Researcher: The surface this nanobody covers is a stretch of helices and neighbouring loops on a bacterial TfoX N-terminal domain-containing protein.

The target sequence is: MEEQKALFEQIRAKLIEKEKLVTTGKMMSTEAIKYDGNVFAFISKNGNMVFKFGKNFDPEAQDFESIPFNPFKNKGPLAGWFEVSFSQQELWESLTLEALTVIKKNK

The starting nanobody is: EVQLVESGGGLVQPGRSLTLSCAASGFTVSSYPMGWYRQAPGKQRELVAAIVDSLITYADSVKGRFTISRDNAKNSIYLQMNSLRPEDTALYYCAAVNRTTLRRYWGQGTQVTVSS

Folding the sequences together gives this model.
Amino acid sequence: MEEQKALFEQIRAKLIEKEKLVTTGKMMSTEAIKYDGNVFAFISKNGNMVFKFGKNFDPEAQDFESIPFNPFKNKGPLAGWFEVSFSQQELWESLTLEALTVIKKNK
Amino acid sequence: EVQLVESGGGLVQPGRSLTLSCAASGFTVSSYPMGWYRQAPGKQRELVAAIVDSLITYADSVKGRFTISRDNAKNSIYLQMNSLRPEDTALYYCAAVNRTTLRRYWGQGTQVTVSS
């Protein structure tokens, strides 16, 4: 968890430095990244990053692996949110920038 | 339809400079998130620099030495690499991402080798 959280915090700090509207936040009791008050990425309790790629995102069309994020025991996944494991940590920064692009376009 | 073609790689001595170019077709470079990635033998591919609208970011290991830029008239992005070190040796890829689908497109890569 230390490595995963450290990388997440490093990525978040870089974005806050460069974007006025990017701030820290919380999502489901974990650390998150906000744009203009809205969470678009966070680190899960399992140490994976979760991104708001939106409902048009197709995991099967990507050259990386992601799964729909499901924090619930007895419900379907949270729509529009996708989890990317720490085993793909080299993609975390670029995916955060891509998720930022998505939330900016939706404004 | 989307194509990315890198050029400008080569063998150079430590401390020297190279400029990489990535010519894009099938989209306008200003409309897609773009970046430079590199992969050294036996290592995972890593982000080197990205340009997203007005946001530019760099890997810590290249900050202050490398500069990404965009030329909309030539529909290209560039990576100016100064003060090259042996650890910068890698295959360098240009990438672009469709904003809506997040589909990622890669070039074939251009080799940079920094060696005495």

How do they meet?

Modeller: All structures and outcomes here are computed, so experiments might show something different. Numbering runs sequentially along each chain, without an antibody scheme. The binder's CDR2 loop lies against target Lys14, Lys18, Glu93 and Leu97. In CDR3, Leu102 rests on target Phe53, Phe57 and Val102, while Arg104 pairs with target Glu98. Each trial is compared with the template, the best design so far.

Researcher: What happens with T57Y in CDR2 and R104S in CDR3?

Modeller: The predicted effect is negative. In the template, Thr57 hydrogen-bonds to target Glu93, and Arg104 engages target Ser94 and Glu98. The variant has no reliable placement. Losing the Glu98 salt bridge may matter, but the two substitutions cannot be separated.

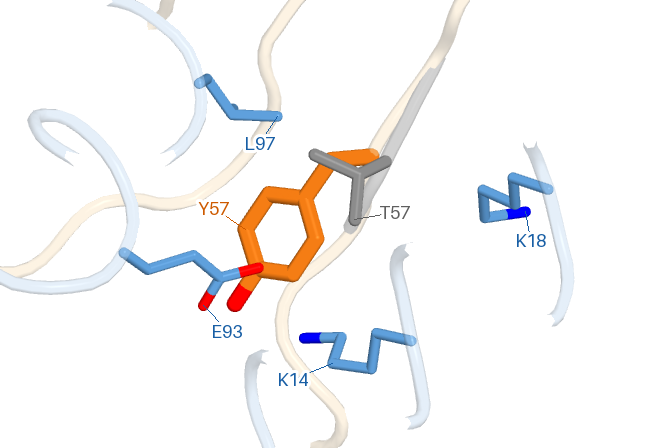
T57Y, overlaid on the earlier pose, with the old side chain gray, the new one orange, and target Lys14, Lys18, Glu93 and Leu97 blue. In every panel, a dashed line is a polar contact in that particular model; the text follows the consensus of the predictions, so the two can differ.

Researcher: And L55E, in CDR2?

Modeller: Predicted affinity decreases. Binder Leu55 lies against target Lys18 and Leu97, whereas the variant's position is uncertain. A negative charge may be unwelcome between that leucine and nearby target Glu19.

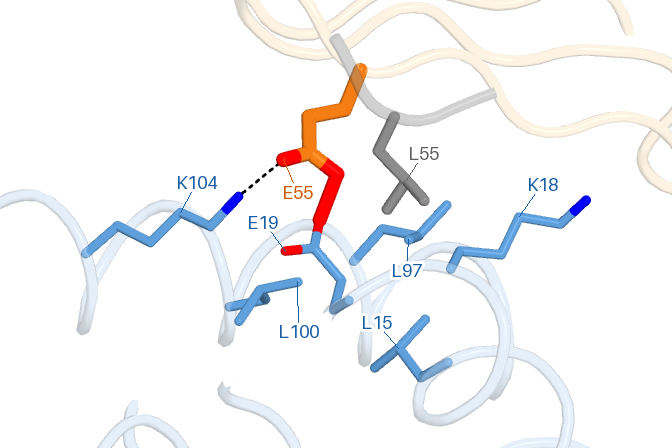
L55E beside target Lys18, Glu19 and Leu97.

Researcher: What does T57L do?

Modeller: Computed binding goes up, and T57L enters the template. Threonine's hydrogen bond to target Glu93 gives way to packing against Lys18 and Leu97. Leucine probably suits this patch because lysine, despite its charged tip, offers a hydrocarbon stem.

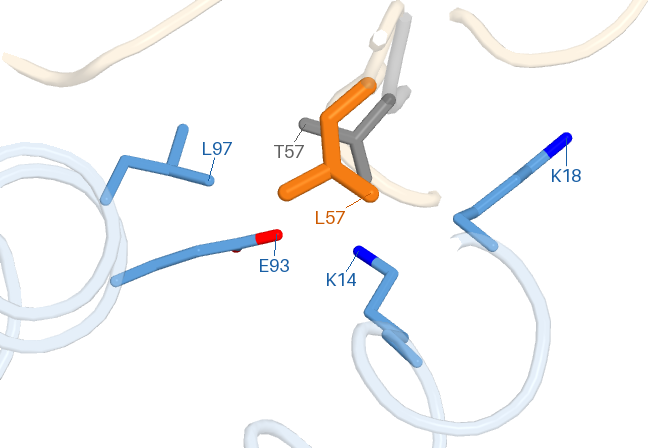
T57L near target Lys18, Glu93 and Leu97.

Researcher: How about T100D with T101N, in CDR3?

Modeller: Predicted affinity increases, and both are carried forward. Binder Thr100 touches target Asn56 and hydrogen-bonds to Lys105; aspartate forms a salt bridge with that lysine. Binder Asn101 settles against target Asn56, which its predecessor only grazes. Elsewhere, binder Asp53 gains a salt bridge to target Lys104, while some other contacts disappear. Charge pairing plausibly helps, though this trial isolates neither substitution.

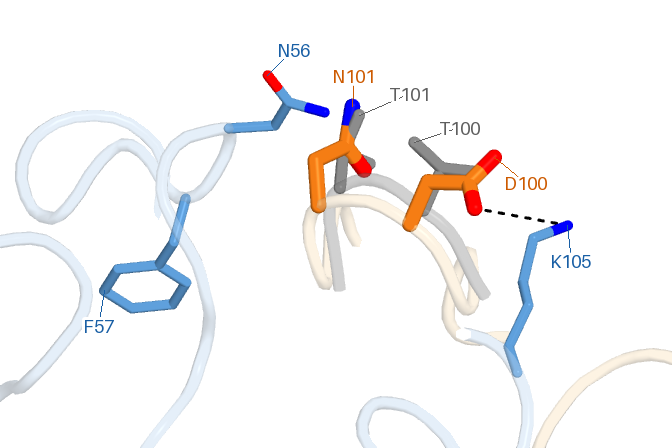
T100D and T101N with target Asn56, Phe57 and Lys105.

Researcher: What about R99P, next door?

Modeller: Its predicted effect is negative. Binder Arg99 lies on target Thr101 and hydrogen-bonds to its backbone. Proline scarcely reaches that surface, cannot donate the bond, and may also constrain the loop.

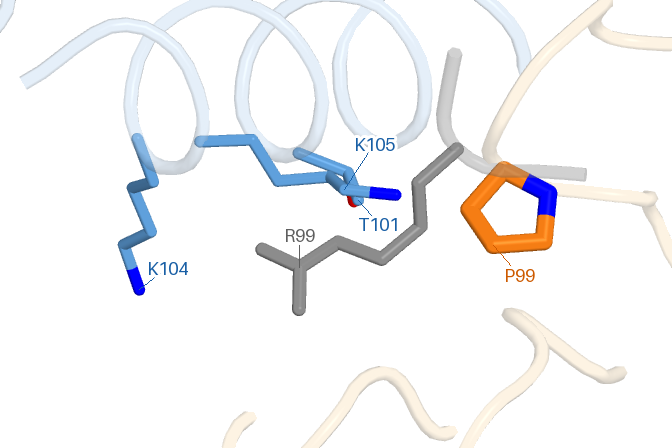
R99P near target Thr101, Lys104 and Lys105.

Researcher: How does L55M fare?

Modeller: Computed binding is about the same, so leucine stays. Both side chains touch target Lys18, Glu19 and Leu97, suggesting that a flexible hydrophobic chain of similar size does the same job.

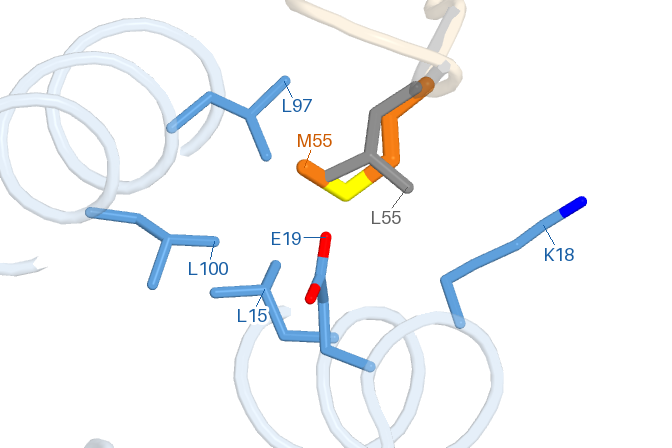
L55M beside target Lys18, Glu19 and Leu97.

Researcher: And L57Y?

Modeller: Predicted affinity decreases. In this template, Leu57 touches target Glu93 and Ser94. Tyrosine reaches target Lys14, Glu93 and Leu97 and hydrogen-bonds to Glu93, but binder Val52 loses target Leu97 and binder Asp53 loses its salt bridge. The larger ring may shift the loop, so extra local contacts need not help overall.

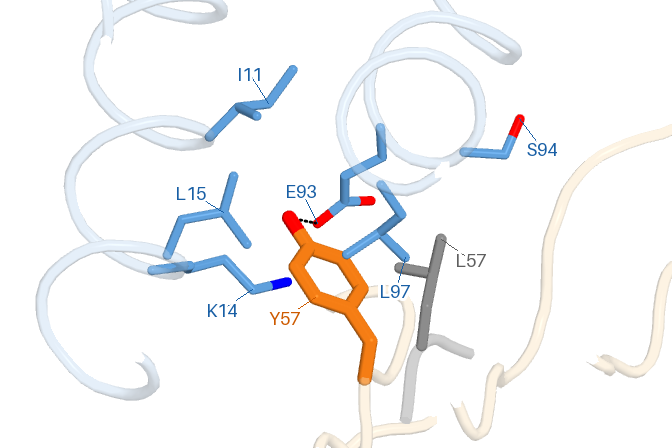
L57Y among target Lys14, Glu93, Ser94 and Leu97.

Researcher: What comes of I56Q in CDR2 with L102F in CDR3?

Modeller: Computed binding goes down. Binder Ile56 has no stable contact, and glutamine only brushes target Lys18. Phe102 keeps leucine's packing with target Phe53, Phe57 and Val102 but loses a backbone hydrogen bond to Gln62, and binder Asn101 leaves target Asn56. The ring may displace CDR3, although either substitution could be responsible.

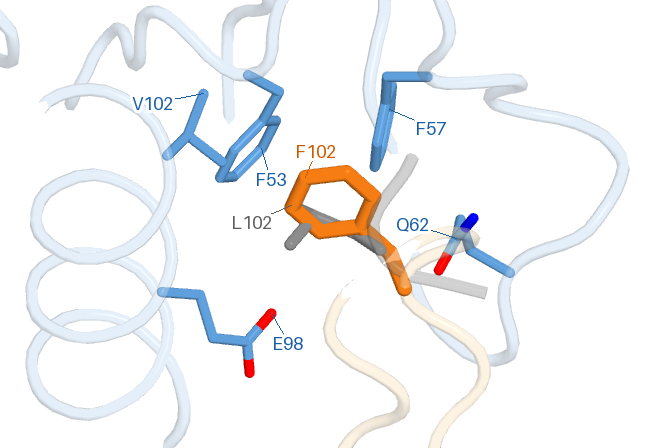
L102F with target Phe53, Phe57, Gln62 and Val102.

Researcher: What does D100S do?

Modeller: The predicted effect is strongly negative. Binder Asp100 has a salt bridge with target Lys105, while serine holds no lasting contact. The bridge from binder Asp53 to target Lys104 also goes. This single substitution suggests that the negative charge at position 100 matters.

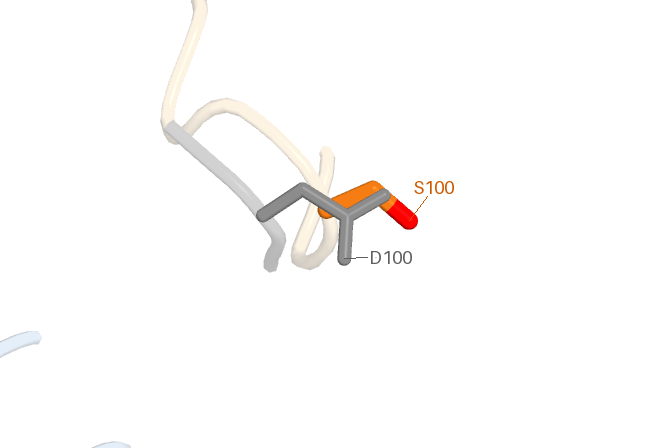
D100S, with the old binder overlaid on the new pose and no target residue near enough to draw.

Researcher: And L55Q?

Modeller: Predicted affinity is essentially unchanged, and the template keeps leucine. Glutamine still lies against target Lys18 and Leu97, and now hydrogen-bonds to Glu19. Since glutamine resembles glutamate in shape, the earlier L55E result probably reflects charge.

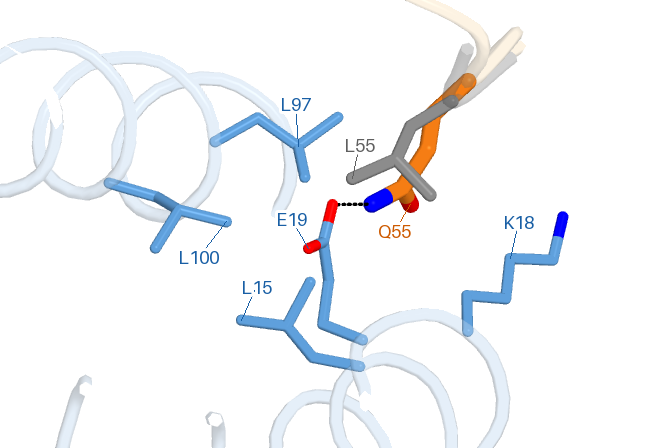
L55Q beside target Lys18, Glu19 and Leu97.

Researcher: How about R103T, in CDR3?

Modeller: Computed binding goes down. Arginine and threonine both only skim target Gln62, so the local contacts don't explain it. Contacts shift elsewhere, including loss of binder Asp53's salt bridge, so the effect may be indirect.

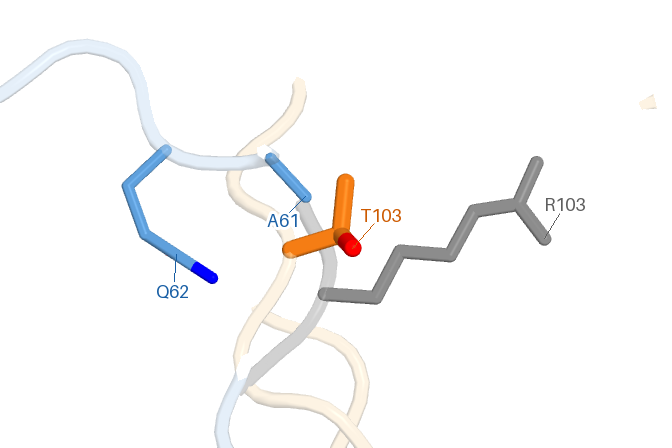
R103T near target Ala61 and Gln62.

Researcher: What happens with P33L, in CDR1?

Modeller: The predicted effect is positive, and Leu33 joins the template. Proline touches target Glu98 and Thr101; leucine touches Leu97 and Glu98, plausibly improving hydrophobic packing on the helix. The framework also gains contacts, binder Tyr37 and Leu47 with target Ser94 and binder Gln44 with target Glu90. Binder Asp53 loses its salt bridge here too, so that pairing appears dispensable.

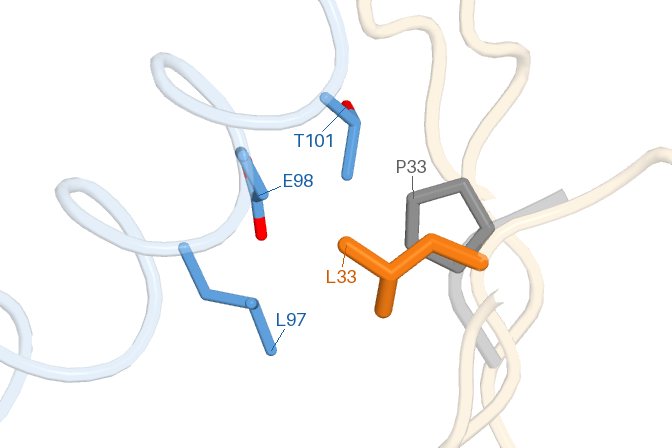
P33L against target Leu97, Glu98 and Thr101.

Researcher: And R104Y?

Modeller: Predicted affinity decreases sharply. Binder Arg104 hydrogen-bonds to target Gln62, touches Phe64 and forms a salt bridge with Glu98. Tyrosine lies against target Phe64, Leu91, Ser94 and Leu95 and hydrogen-bonds to Ser94, but that apparently cannot replace the charge pair.

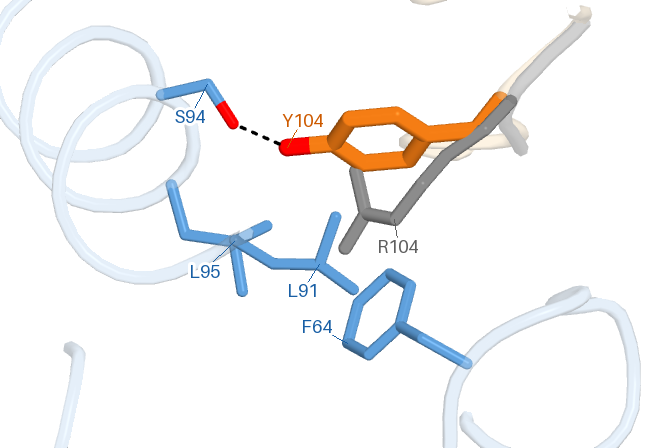
R104Y, with the old binder overlaid on the new pose, near target Phe64, Leu91, Ser94 and Leu95.

Researcher: What about L102R?

Modeller: This substitution has a negative predicted effect. Leucine contacts target Phe53, Phe57, Glu98 and Val102, whereas arginine retains only Phe57 and Val102. A charged group is probably costly to bury in this largely hydrophobic patch.

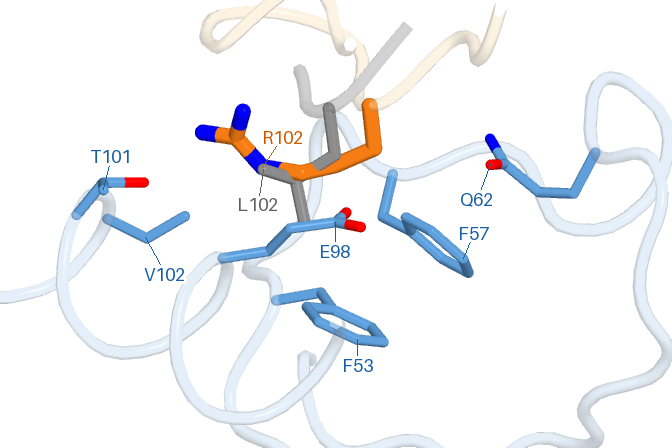
L102R with target Phe53, Phe57, Glu98 and Val102.

Researcher: How does V52I in CDR2 fare together with L102I?

Modeller: Computed binding goes down. Binder position 52 touches target Thr101 either way. Ile102 keeps leucine's partners and adds a backbone hydrogen bond to target Gln62, while binder Arg104 leaves target Phe64. These contacts offer no clear explanation, and neither substitution can be singled out.

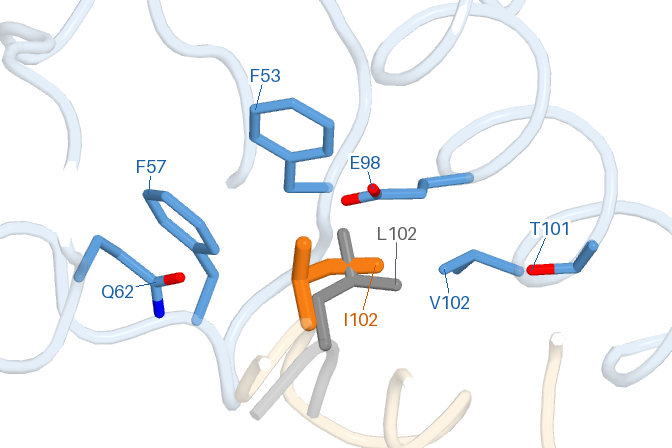
L102I with target Phe53, Phe57, Gln62 and Val102.

Researcher: And R99Q?

Modeller: The predicted effect is about neutral, so arginine stays. In this template, Arg99 only grazes target Thr101, Val102 and Lys105. Glutamine rests against Thr101 and Lys105, so another long polar side chain seems an adequate replacement.

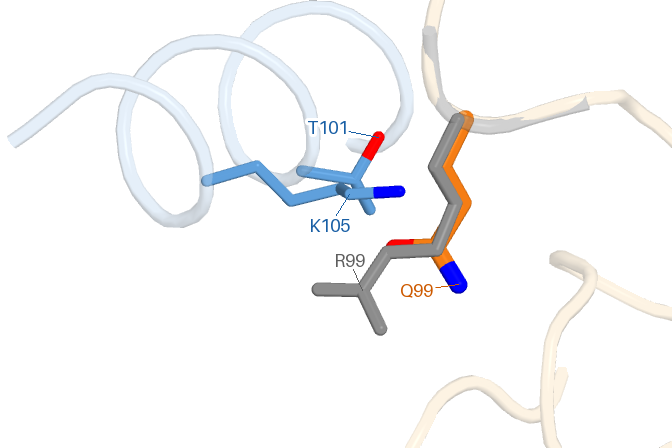
R99Q near target Thr101 and Lys105.

Researcher: What comes of L57K with N101T?

Modeller: Computed binding goes down steeply. In the template, Leu57 contacts target Lys14 and Glu93, and Asn101 contacts target Asn56. The variant cannot be placed with confidence. A new lysine might be repelled by target Lys14, but losing the asparagine could also contribute.

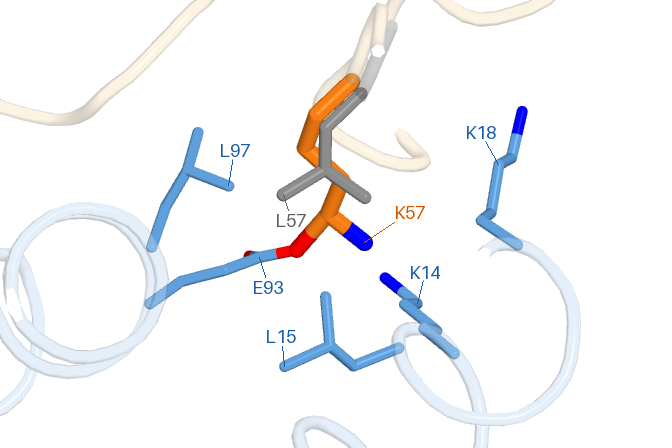
L57K near target Lys14, Lys18 and Glu93.

Researcher: What does R104K do?

Modeller: Predicted affinity increases, and the template takes the lysine. It keeps the salt bridge with target Glu98 while giving up arginine's contacts with Gln62 and Phe64. Alongside R104Y, this suggests that positive charge is the main requirement, though the contacts don't show why lysine is preferred.

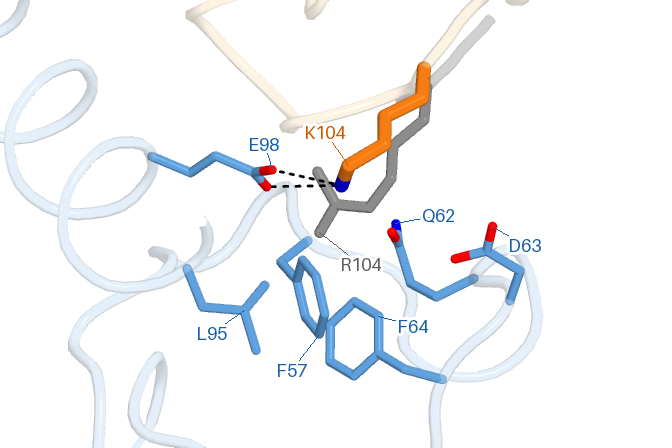
R104K with target Gln62, Phe64 and Glu98.

Researcher: And R99A?

Modeller: The predicted effect is negative. Here binder Arg99 touches target Thr101 and Lys105 and hydrogen-bonds to the Thr101 backbone. Alanine keeps the packing without the bond, and binder Val52 loses target Thr101. With glutamine tolerated and proline disfavoured, reach and hydrogen-bonding ability may both count.

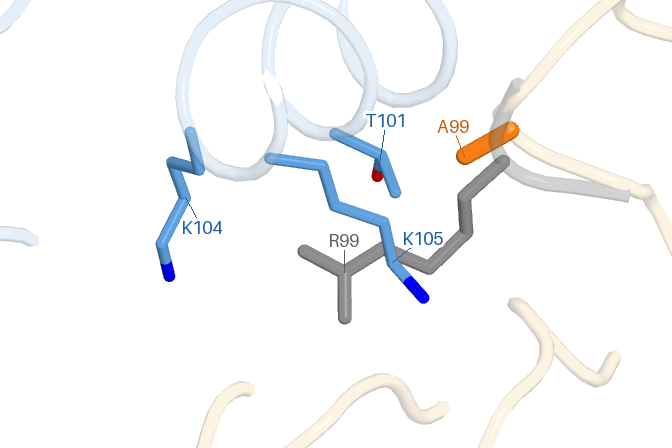
R99A near target Thr101, Lys104 and Lys105.

Researcher: Which design is best overall?

Modeller: The one carrying P33L, T57L, T100D, T101N and R104K. Its predicted binding is far better than the starting nanobody's, and its interface is modelled with confidence.

Its sequence is: EVQLVESGGGLVQPGRSLTLSCAASGFTVSSYLMGWYRQAPGKQRELVAAIVDSLILYADSVKGRFTISRDNAKNSIYLQMNSLRPEDTALYYCAAVNRDNLRKYWGQGTQVTVSS

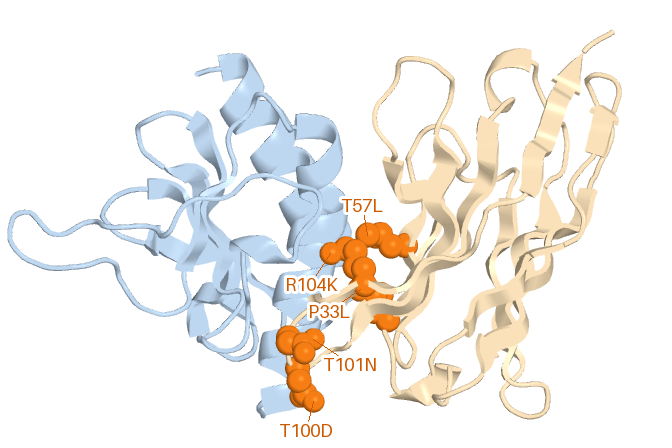
The final complex, with the target pale blue, the binder pale orange and the side chains that differ from the start as orange spheres.

Researcher: What does this target want from a binder?

Modeller: The predictions favor hydrophobic packing supported by complementary charges. In CDR3, they favor Asp100 facing target Lys105 and a positive residue at 104, preferably lysine, facing target Glu98. The uncharged replacements tried singly at these positions bring large predicted losses.

Leucine is favored at binder position 33, against target Leu97, Glu98 and Thr101; at 57, against target Lys14, Leu15 and Glu93; and at 102, against target Phe53, Phe57 and Val102. Binder Asn101 contacts target Asn56, though its own contribution is never isolated. There is more freedom at binder position 55, which accepts leucine, methionine or glutamine, and at 99, which accepts arginine or glutamine.

The predictions argue against glutamate at 55, tyrosine at 57, proline or alanine at 99, arginine at 102 and threonine at 103. Lysine at 57 and phenylalanine or isoleucine at 102 are also doubtful, but appear only in paired substitutions. Above all, they favor keeping the CDR3 charge pairs, even when a larger neutral side chain offers more contact.